User: My target is an SRPBCC family protein from Streptomycetaceae: MRAVVNVHARPLPVPAARVGALLDTLGGPDDRLWAHRWWPPVWFDRPLSTGARGGHGPVRYTVSHYVPGRWVRLGFTGPRGFSGFCEFTVEPDGPGRTVLRNTLVLRPHGVSWTAWPLFFRPMHDAALEDALDRVESALTGRVARAPRWSGYVRLLRALCRPFAGRWNVRGFAVPPDGVHAMAAGEGRTR

My starting binder is this nanobody: QVQLVESGGGLVQAGGSLRLSCAASGFTFSITQMYWYRQAPGKEREWVAAISGFDGSTRYADSVKGRFTISRDNAKNTVYLQMNSLKPEDTAVYYCNVNAALDDGSSGSYWGQGTQVTVSA

Predicted complex (target, then binder):
Amino acid sequence: MRAVVNVHARPLPVPAARVGALLDTLGGPDDRLWAHRWWPPVWFDRPLSTGARGGHGPVRYTVSHYVPGRWVRLGFTGPRGFSGFCEFTVEPDGPGRTVLRNTLVLRPHGVSWTAWPLFFRPMHDAALEDALDRVESALTGRVARAPRWSGYVRLLRALCRPFAGRWNVRGFAVPPDGVHAMAAGEGRTR
Amino acid sequence: QVQLVESGGGLVQAGGSLRLSCAASGFTFSITQMYWYRQAPGKEREWVAAISGFDGSTRYADSVKGRFTISRDNAKNTVYLQMNSLKPEDTAVYYCNVNAALDDGSSGSYWGQGTQVTVSA
Repeated sequence: MRAVVNVHARPLPVPAARVGALLDTLGGPDDRLWAHRWWPPVWFDRPLSTGARGGHGPVRYTVSHYVPGRWVRLGFTGPRGFSGFCEFTVEPDGPGRTVLRNTLVLRPHGVSWTAWPLFFRPMHDAALEDALDRVESALTGRVARAPRWSGYVRLLRALCRPFAGRWNVRGFAVPPDGVHAMAAGEGRTR
Repeated sequence: QVQLVESGGGLVQAGGSLRLSCAASGFTFSITQMYWYRQAPGKEREWVAAISGFDGSTRYADSVKGRFTISRDNAKNTVYLQMNSLKPEDTAVYYCNVNAALDDGSSGSYWGQGTQVTVSA
């Protein structure tokens, strides 16, 4: 049994309470953590809390741990073959300094042994760096960079365009009536 | 220290309106998402509405959508719940809620003491 460990971290020159306020917006009415301008939005079936179910794009999870302003752990419930979690932590790092970290631990089963390195990991890496850039820009004003996607990520994103209605639906997190039902049904065909 | 103080509850006839207020202190209100919950006798506490700290985006439980409006005033550190077309089933204690981590290292889900709303037939 092999586990994949994937870590993204960003030191931020602000107090932990400010970073924590952005963490607590995940999947909410105005998510200020996730880079949903470029990536399928994170959604939950209820306010962020332990036991809330959610997802983004083809990925599904349940909130297994939630400590407000400090920690959100998402235990995978899909796609098939995903076993493990993805989590955000807000870690004080001295006066006025904080590290925002995302840690993914995954034990791929079946086709996920190939799907992870070929599709999910490159997309995950790009999405997390975009989210960290968004948070840094919001808190400091100093990061004004376009996303830095590899040629491969740009290709994968182009190949995903036919799924835009299933994966990039705004009503997904808190949709207008009707749109959510269609988007949710399409997302489950994977 | 986080403090949430609800007010504006009372007795009202069905079809009537009430406006609840929640005065907040002890955290950075202007960037913090706020919630209303309610609890009827013998039932579990249920979520009613949420409002973003950043752009004021809102969400509502299906049972209140179209009748209730959540709003906030960042200058007064106050969140409101305007309740219109009230029904007897809206009778409950209404709670203001916030999830926050504070500069002193504490973190949690914080609740006010609640305000009673009673809707008579």

How does it sit on the target?

Expert: Every structure and binding outcome here comes from computation rather than experiment. Numbering runs sequentially along each chain, not by an antibody scheme.

In the binder's CDR1, Ile31, Gln33 and Tyr35 rest on target Ala21, Pro29 and Pro47, respectively, and framework Trp47 also meets that last proline. CDR2 covers target Leu22, Thr25, Pro29, Asp30 and Arg32. CDR3 lies along target Tyr66, Pro68, Gly69 and Arg70. Each round edits the parent sequence, meaning the best binder so far.

User: Binder Ser107 hydrogen-bonds to the backbone of target Pro68 and leans on Arg70. Does the p.Ser107Gln variant weaken or strengthen the association?

Expert: It weakens it greatly in the prediction. No reliable bound arrangement emerges, perhaps because glutamine is too long to reproduce serine's close hydrogen bond.

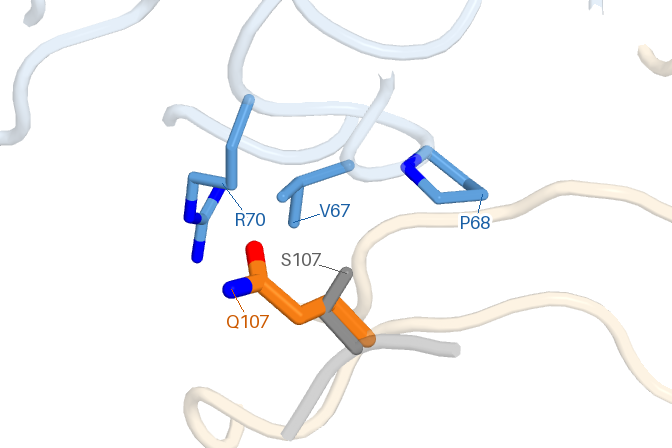
The p.Ser107Gln edit, with the old side chain gray, the new one orange, and target Val67, Pro68 and Arg70 blue. Each close-up shows one of several predicted models, with close polar atoms joined by dashes; only those that persist from model to model count as bonds in the text.

User: Binder Ser52 hydrogen-bonds to target Asp30, while binder Asp103 grazes target Ala17. Would ordering p.Ser52Leu/p.Asp103Tyr give me a better binder?

Expert: No, a far worse one is predicted, with no dependable placement. Leucine's side chain cannot donate a hydrogen bond to a carboxylate, though either edit could be responsible.

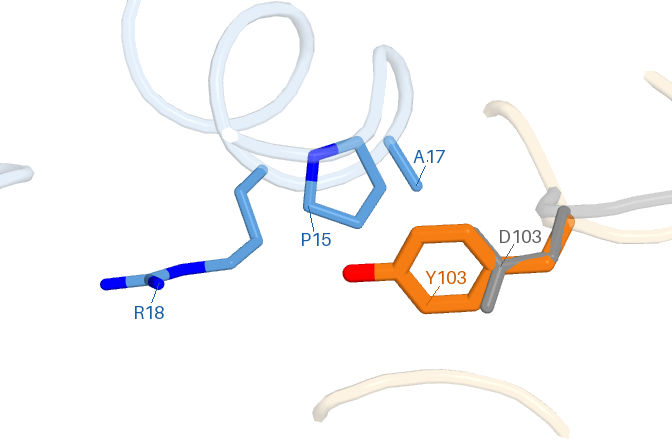
The p.Asp103Tyr edit, overlaid on the parent's pose near target Pro15, Ala17 and Arg18.

User: Binder Ala101, in CDR3, sits against target Gly69. Does binding survive p.Ala101Ile intact?

Expert: No, predicted binding weakens sharply, and the docking becomes uncertain. Alanine allows a close approach to this target loop, where branched isoleucine probably lacks room.

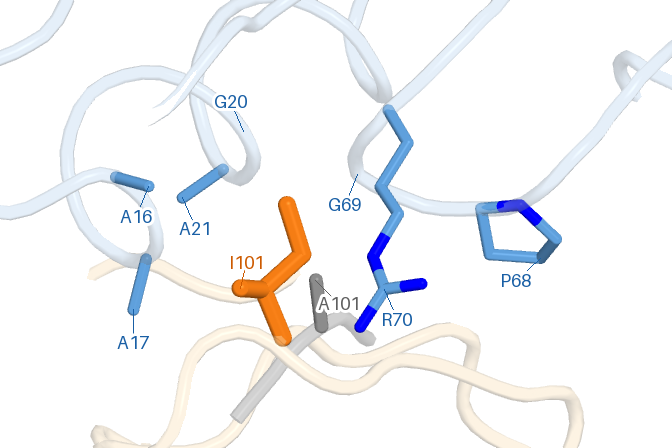
The p.Ala101Ile edit, overlaid on the parent's pose near target Pro68, Gly69 and Arg70.

User: Binder Ser52 bonds to target Asp30, and binder Ser106 brushes target Arg70. Compared with the parent sequence, does p.Ser52Asn/p.Ser106Trp improve binding?

Expert: No, computed binding declines steeply, leaving no trustworthy complex. Asparagine may misplace the hydrogen bond, or tryptophan may crowd the interface edge; their effects cannot be separated.

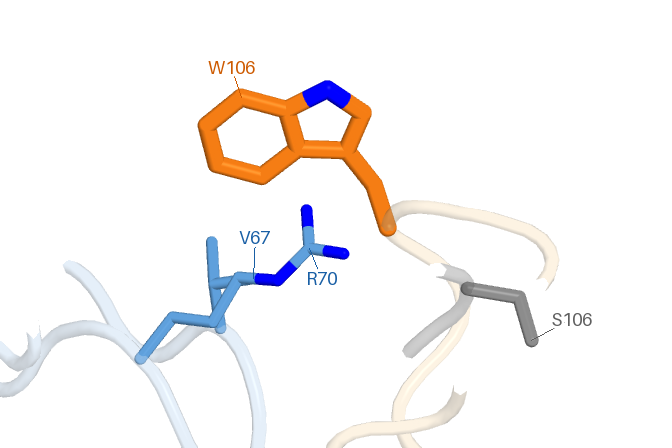
The p.Ser106Trp edit, overlaid on the parent's pose near target Val67 and Arg70.

User: Binder Arg59, in CDR2, rests on target Pro29, and binder Ala100 skims target Asp24 and Pro68. How would p.Arg59Lys/p.Ala100Val change engagement?

Expert: It strengthens predicted engagement greatly, so both edits enter the parent sequence. Lys59 keeps target Pro29 and adds Gly171 and Phe172, while Val100 stays marginal. Lysine's slimmer tip may fit better beside this additional loop, but neither edit can take sole credit.

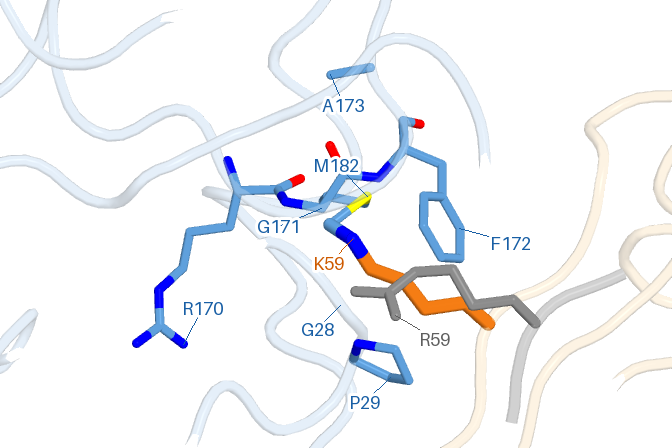
The p.Arg59Lys edit beside target Pro29, Gly171 and Phe172.

User: Binder Asn99, in CDR3, lies against target Tyr66 and Pro68. Does p.Asn99Asp weaken or strengthen the association?

Expert: It weakens the modelled association severely, and no clear binding mode remains. The shape hardly changes, so the likely cost is placing a negative charge against two largely nonpolar rings.

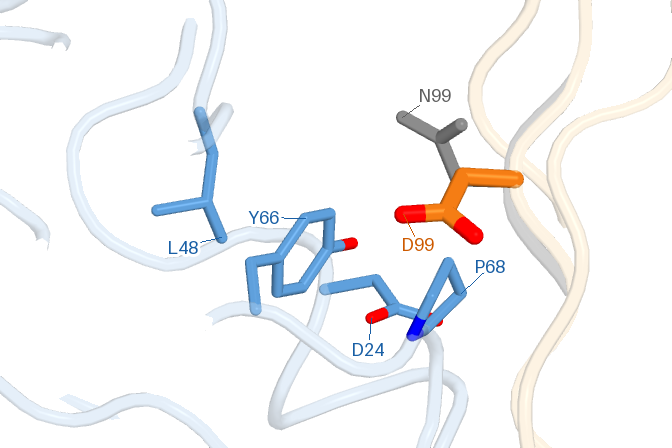
The p.Asn99Asp edit, overlaid on the parent's pose near target Asp24, Tyr66 and Pro68.

User: Binder Ser107 still bonds to the backbone of target Pro68. Would ordering p.Ser107Asn give me a better binder?

Expert: No, a much worse binder is expected, with its position unresolved. Asparagine can donate hydrogen bonds too, which suggests that size and geometry matter beyond polarity.

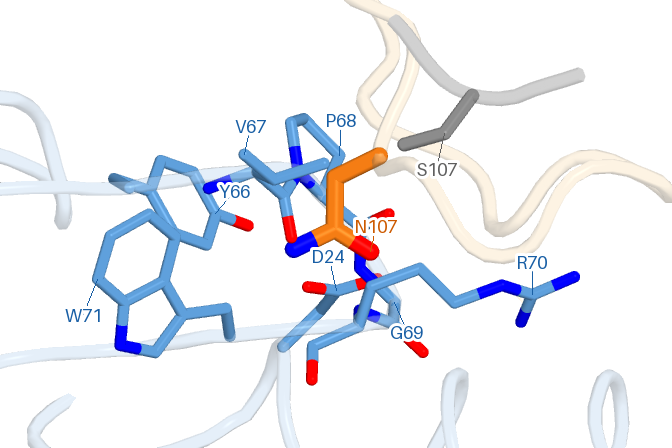
The p.Ser107Asn edit, overlaid on the parent's pose near target Val67, Pro68 and Arg70.

User: Binder Asn99 and Ser107 both meet target Pro68, and the former also touches target Tyr66. Does binding survive p.Asn99Leu/p.Ser107Phe intact?

Expert: No, it weakens drastically in the prediction, with no convincing fit. Two polar side chains turn hydrophobic, and losing serine's hydrogen bond is one plausible cause.

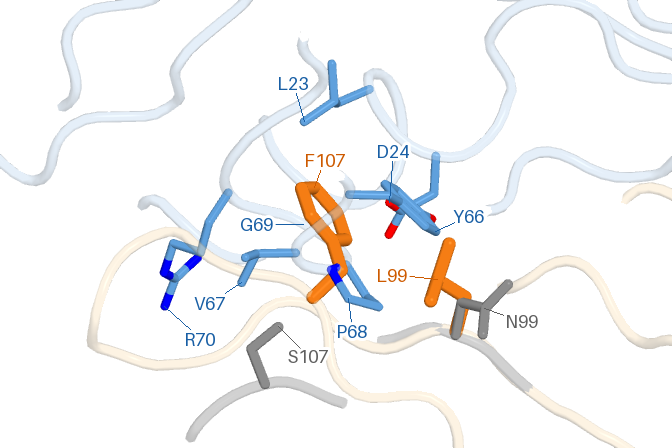
The p.Asn99Leu/p.Ser107Phe edits, overlaid on the parent's pose near target Tyr66, Pro68 and Arg70.

User: Does p.Ser107Phe alone, replacing the serine bonded to target Pro68, improve binding over the parent sequence?

Expert: No, predicted binding falls heavily, again without a settled placement. This edit is thus damaging even with binder Asn99 retained, probably because a bulky ring replaces the small hydroxyl.

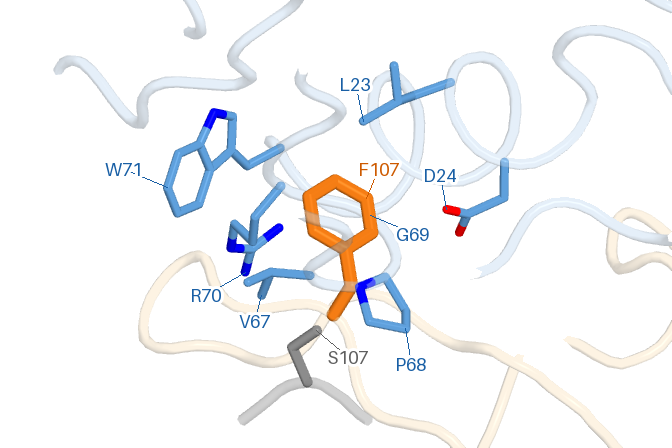
The p.Ser107Phe edit, overlaid on the parent's pose near target Pro68, Arg70 and Trp71.

User: Binder Gln33, in CDR1, presses on target Pro29. How would p.Gln33Asn change engagement?

Expert: It weakens modelled engagement substantially. Asn33 only grazes target Asp24, Thr25 and Pro29, and binder Lys59 loses its contact with target Phe172. The amide, now one carbon shorter, seems to lack the necessary reach.

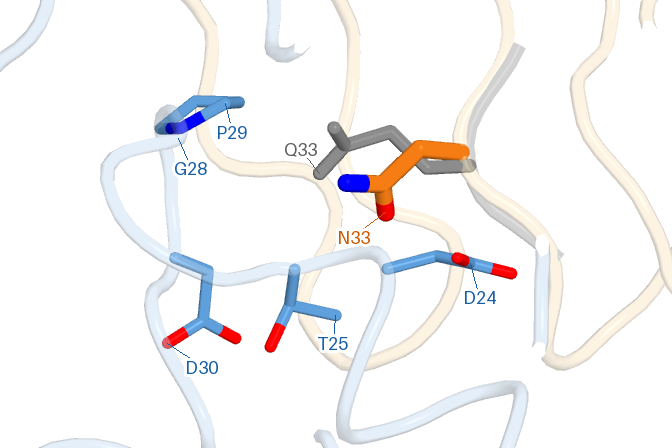
The p.Gln33Asn edit beside target Asp24, Thr25 and Pro29.

User: Binder Phe54, in CDR2, nestles against target Leu22, Thr25 and Arg32. Does p.Phe54Leu weaken or strengthen the association?

Expert: It weakens the predicted association greatly, and the binder cannot be placed reliably. Leucine remains hydrophobic, but a broad, flat ring probably covers the helix surface and neighbouring arginine better.

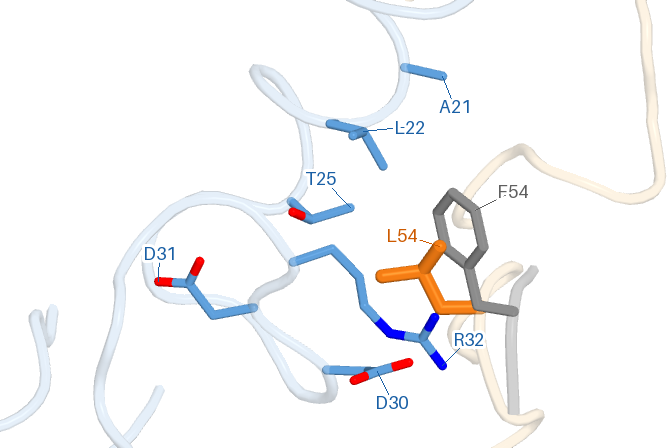
The p.Phe54Leu edit, overlaid on the parent's pose near target Leu22, Thr25 and Arg32.

User: Binder Ala101 currently touches target Gly69 and Arg70. Would ordering p.Ala101Ser give me a better binder?

Expert: No, a far worse one is predicted. Serine touches the same residues, so the contacts don't explain the loss. Shielding its hydroxyl from water may carry a cost.

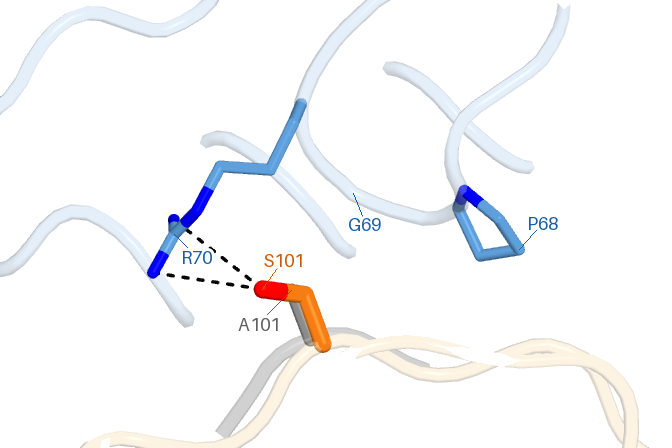
The p.Ala101Ser edit beside target Pro68, Gly69 and Arg70.

User: Binder Lys59 contacts target Pro29, Gly171 and Phe172. Compared with the parent sequence, does p.Lys59Gln improve binding?

Expert: Yes, predicted binding improves, and the edit is carried forward. Gln59 gives up target Pro29, keeps Gly171 and Phe172, and hydrogen-bonds to the latter's backbone. Binder Ala50 also gains contact with target Phe172. A neutral amide likely suits this loop by pairing with its exposed backbone.

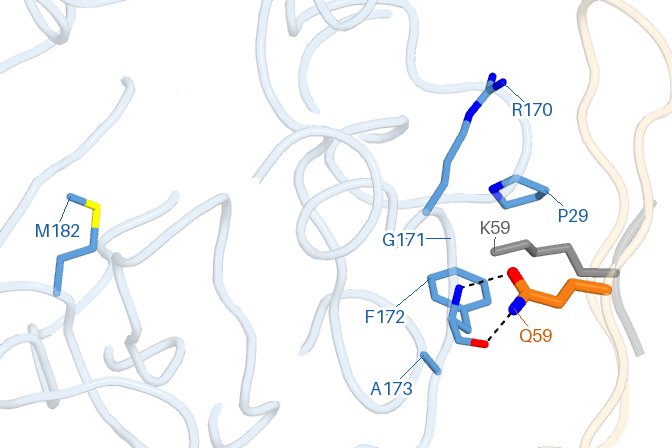
The p.Lys59Gln edit beside target Pro29, Gly171 and Phe172.

User: With binder Gln59 against target Gly171 and bonded to Phe172, how would p.Gln59Arg change engagement?

Expert: It weakens computed engagement sharply. Arginine touches target Pro29, Gly171 and Phe172, but lacks the backbone hydrogen bond and brings positive charge near target Arg170. The missing bond and the repulsion probably both contribute.

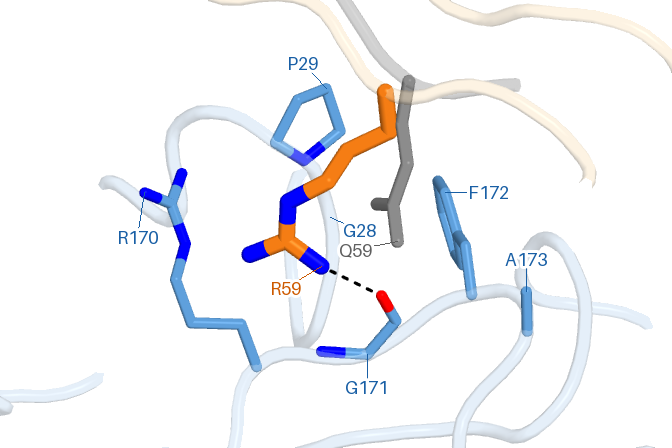
The p.Gln59Arg edit beside target Pro29, Arg170 and Phe172.

User: Binder Gln33 now rests on target Thr25, while binder Val100 brushes target Asp24 and Pro68. Does binding survive p.Gln33His/p.Val100Trp intact?

Expert: No, it is predicted to weaken severely, with no credible docking. Histidine may lack glutamine's flexible reach, or tryptophan may be too large; the pair doesn't reveal which.

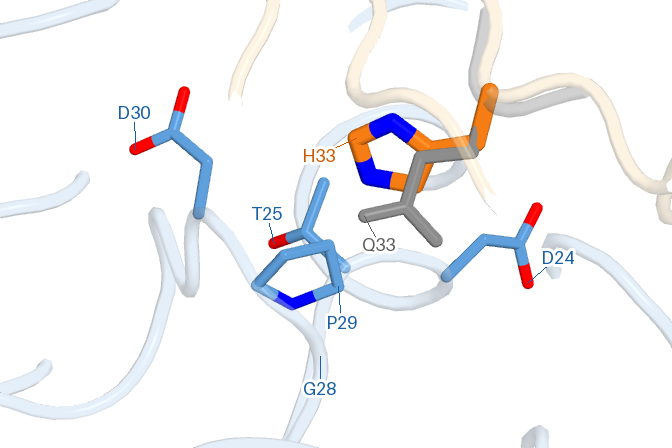
The p.Gln33His edit, overlaid on the parent's pose near target Asp24, Thr25 and Pro29.

User: Binder Ser107 retains its hydrogen bond to target Pro68. Does p.Ser107Tyr weaken or strengthen the association?

Expert: It weakens the modelled association greatly, leaving the contacts uncertain. Tyrosine has a hydroxyl, but its ring presumably holds that group too far out to substitute for serine's.

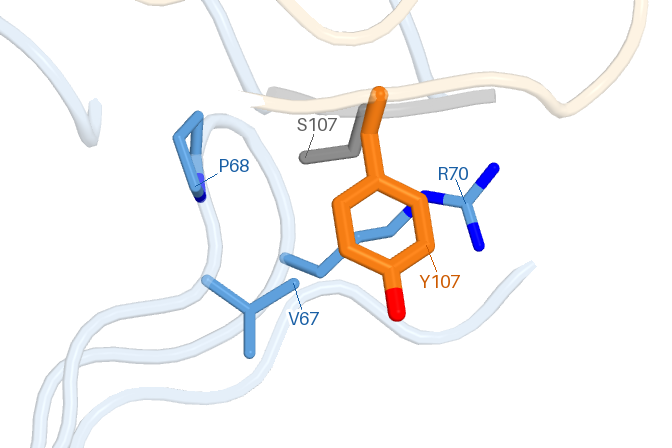
The p.Ser107Tyr edit with target Val67, Pro68 and Arg70.

User: Binder Gln59 bonds to target Phe172, and binder Gly108 lightly meets target Pro68. Would ordering p.Gln59Met/p.Gly108Glu give me a better binder?

Expert: No, a much worse one is expected, without a well-defined complex. Methionine removes the bonding amide, while glutamate adds charge and may restrict CDR3's backbone. Either could account for it.

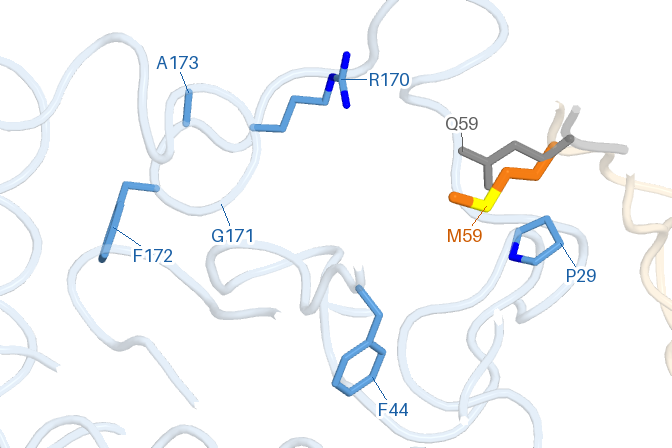
The p.Gln59Met edit with target Arg170, Gly171 and Phe172.

User: Binder Ala101 lies against target Gly69. Does binding survive p.Ala101Lys intact?

Expert: No, predicted binding weakens greatly. Lysine touches target Gly69 and Arg70, putting two positive charges close together. Binder Tyr37 and Ser107 gain packing against target Pro47 and Pro68, respectively, and binder Asp55 trades its backbone hydrogen bond to target Asp30 for a salt bridge with target Arg32. Repulsion and added bulk plausibly outweigh those gains.

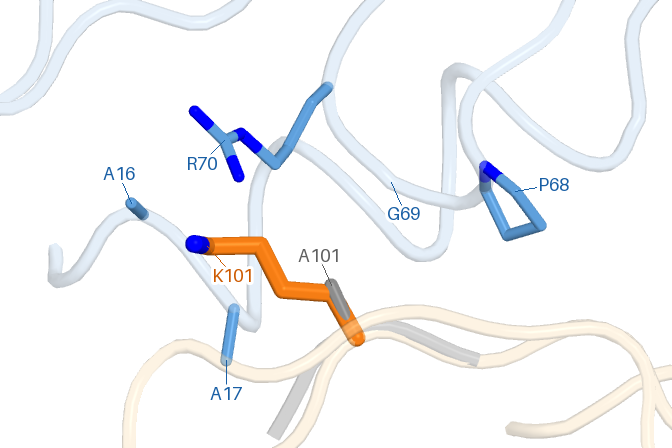
The p.Ala101Lys edit beside target Pro68, Gly69 and Arg70.

User: Which design is best overall?

Expert: The one carrying p.Arg59Gln/p.Ala100Val, which has a confidently modelled interface and is predicted to bind far better than the start: QVQLVESGGGLVQAGGSLRLSCAASGFTFSITQMYWYRQAPGKEREWVAAISGFDGSTQYADSVKGRFTISRDNAKNTVYLQMNSLKPEDTAVYYCNVNVALDDGSSGSYWGQGTQVTVSA

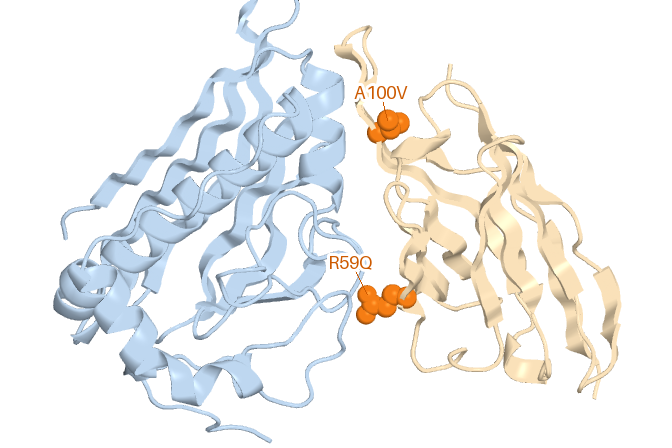
The final complex, with the target pale blue, the binder pale orange, and the changed binder side chains Gln59 and Val100 as orange spheres.

User: What does this target want from a binder?

Expert: The predictions favor a neutral amide at binder position 59, where glutamine bonds to the backbone of target Phe172 while binder Tyr35, Trp47 and Ala50 gather around that residue. They also favor aromatic Phe54 against target Leu22, Thr25 and Arg32, and the reach of binder Gln33 toward target Thr25. Binder Ser52, bonded to target Asp30, looks worth keeping, although it is only changed in pairs. The separate contribution of binder Val100 is likewise unknown.

Along target Tyr66 to Arg70, the predictions favor compact binder side chains: uncharged Asn99, small nonpolar Ala101, and Ser107 with its short hydrogen bond donor. They argue against enlarging 107, adding bulk or polarity at 101, shortening 33, or swapping the ring at 54 for leucine. They also disfavor negative charge at 99 and positive charge close to target Arg70 or Arg170.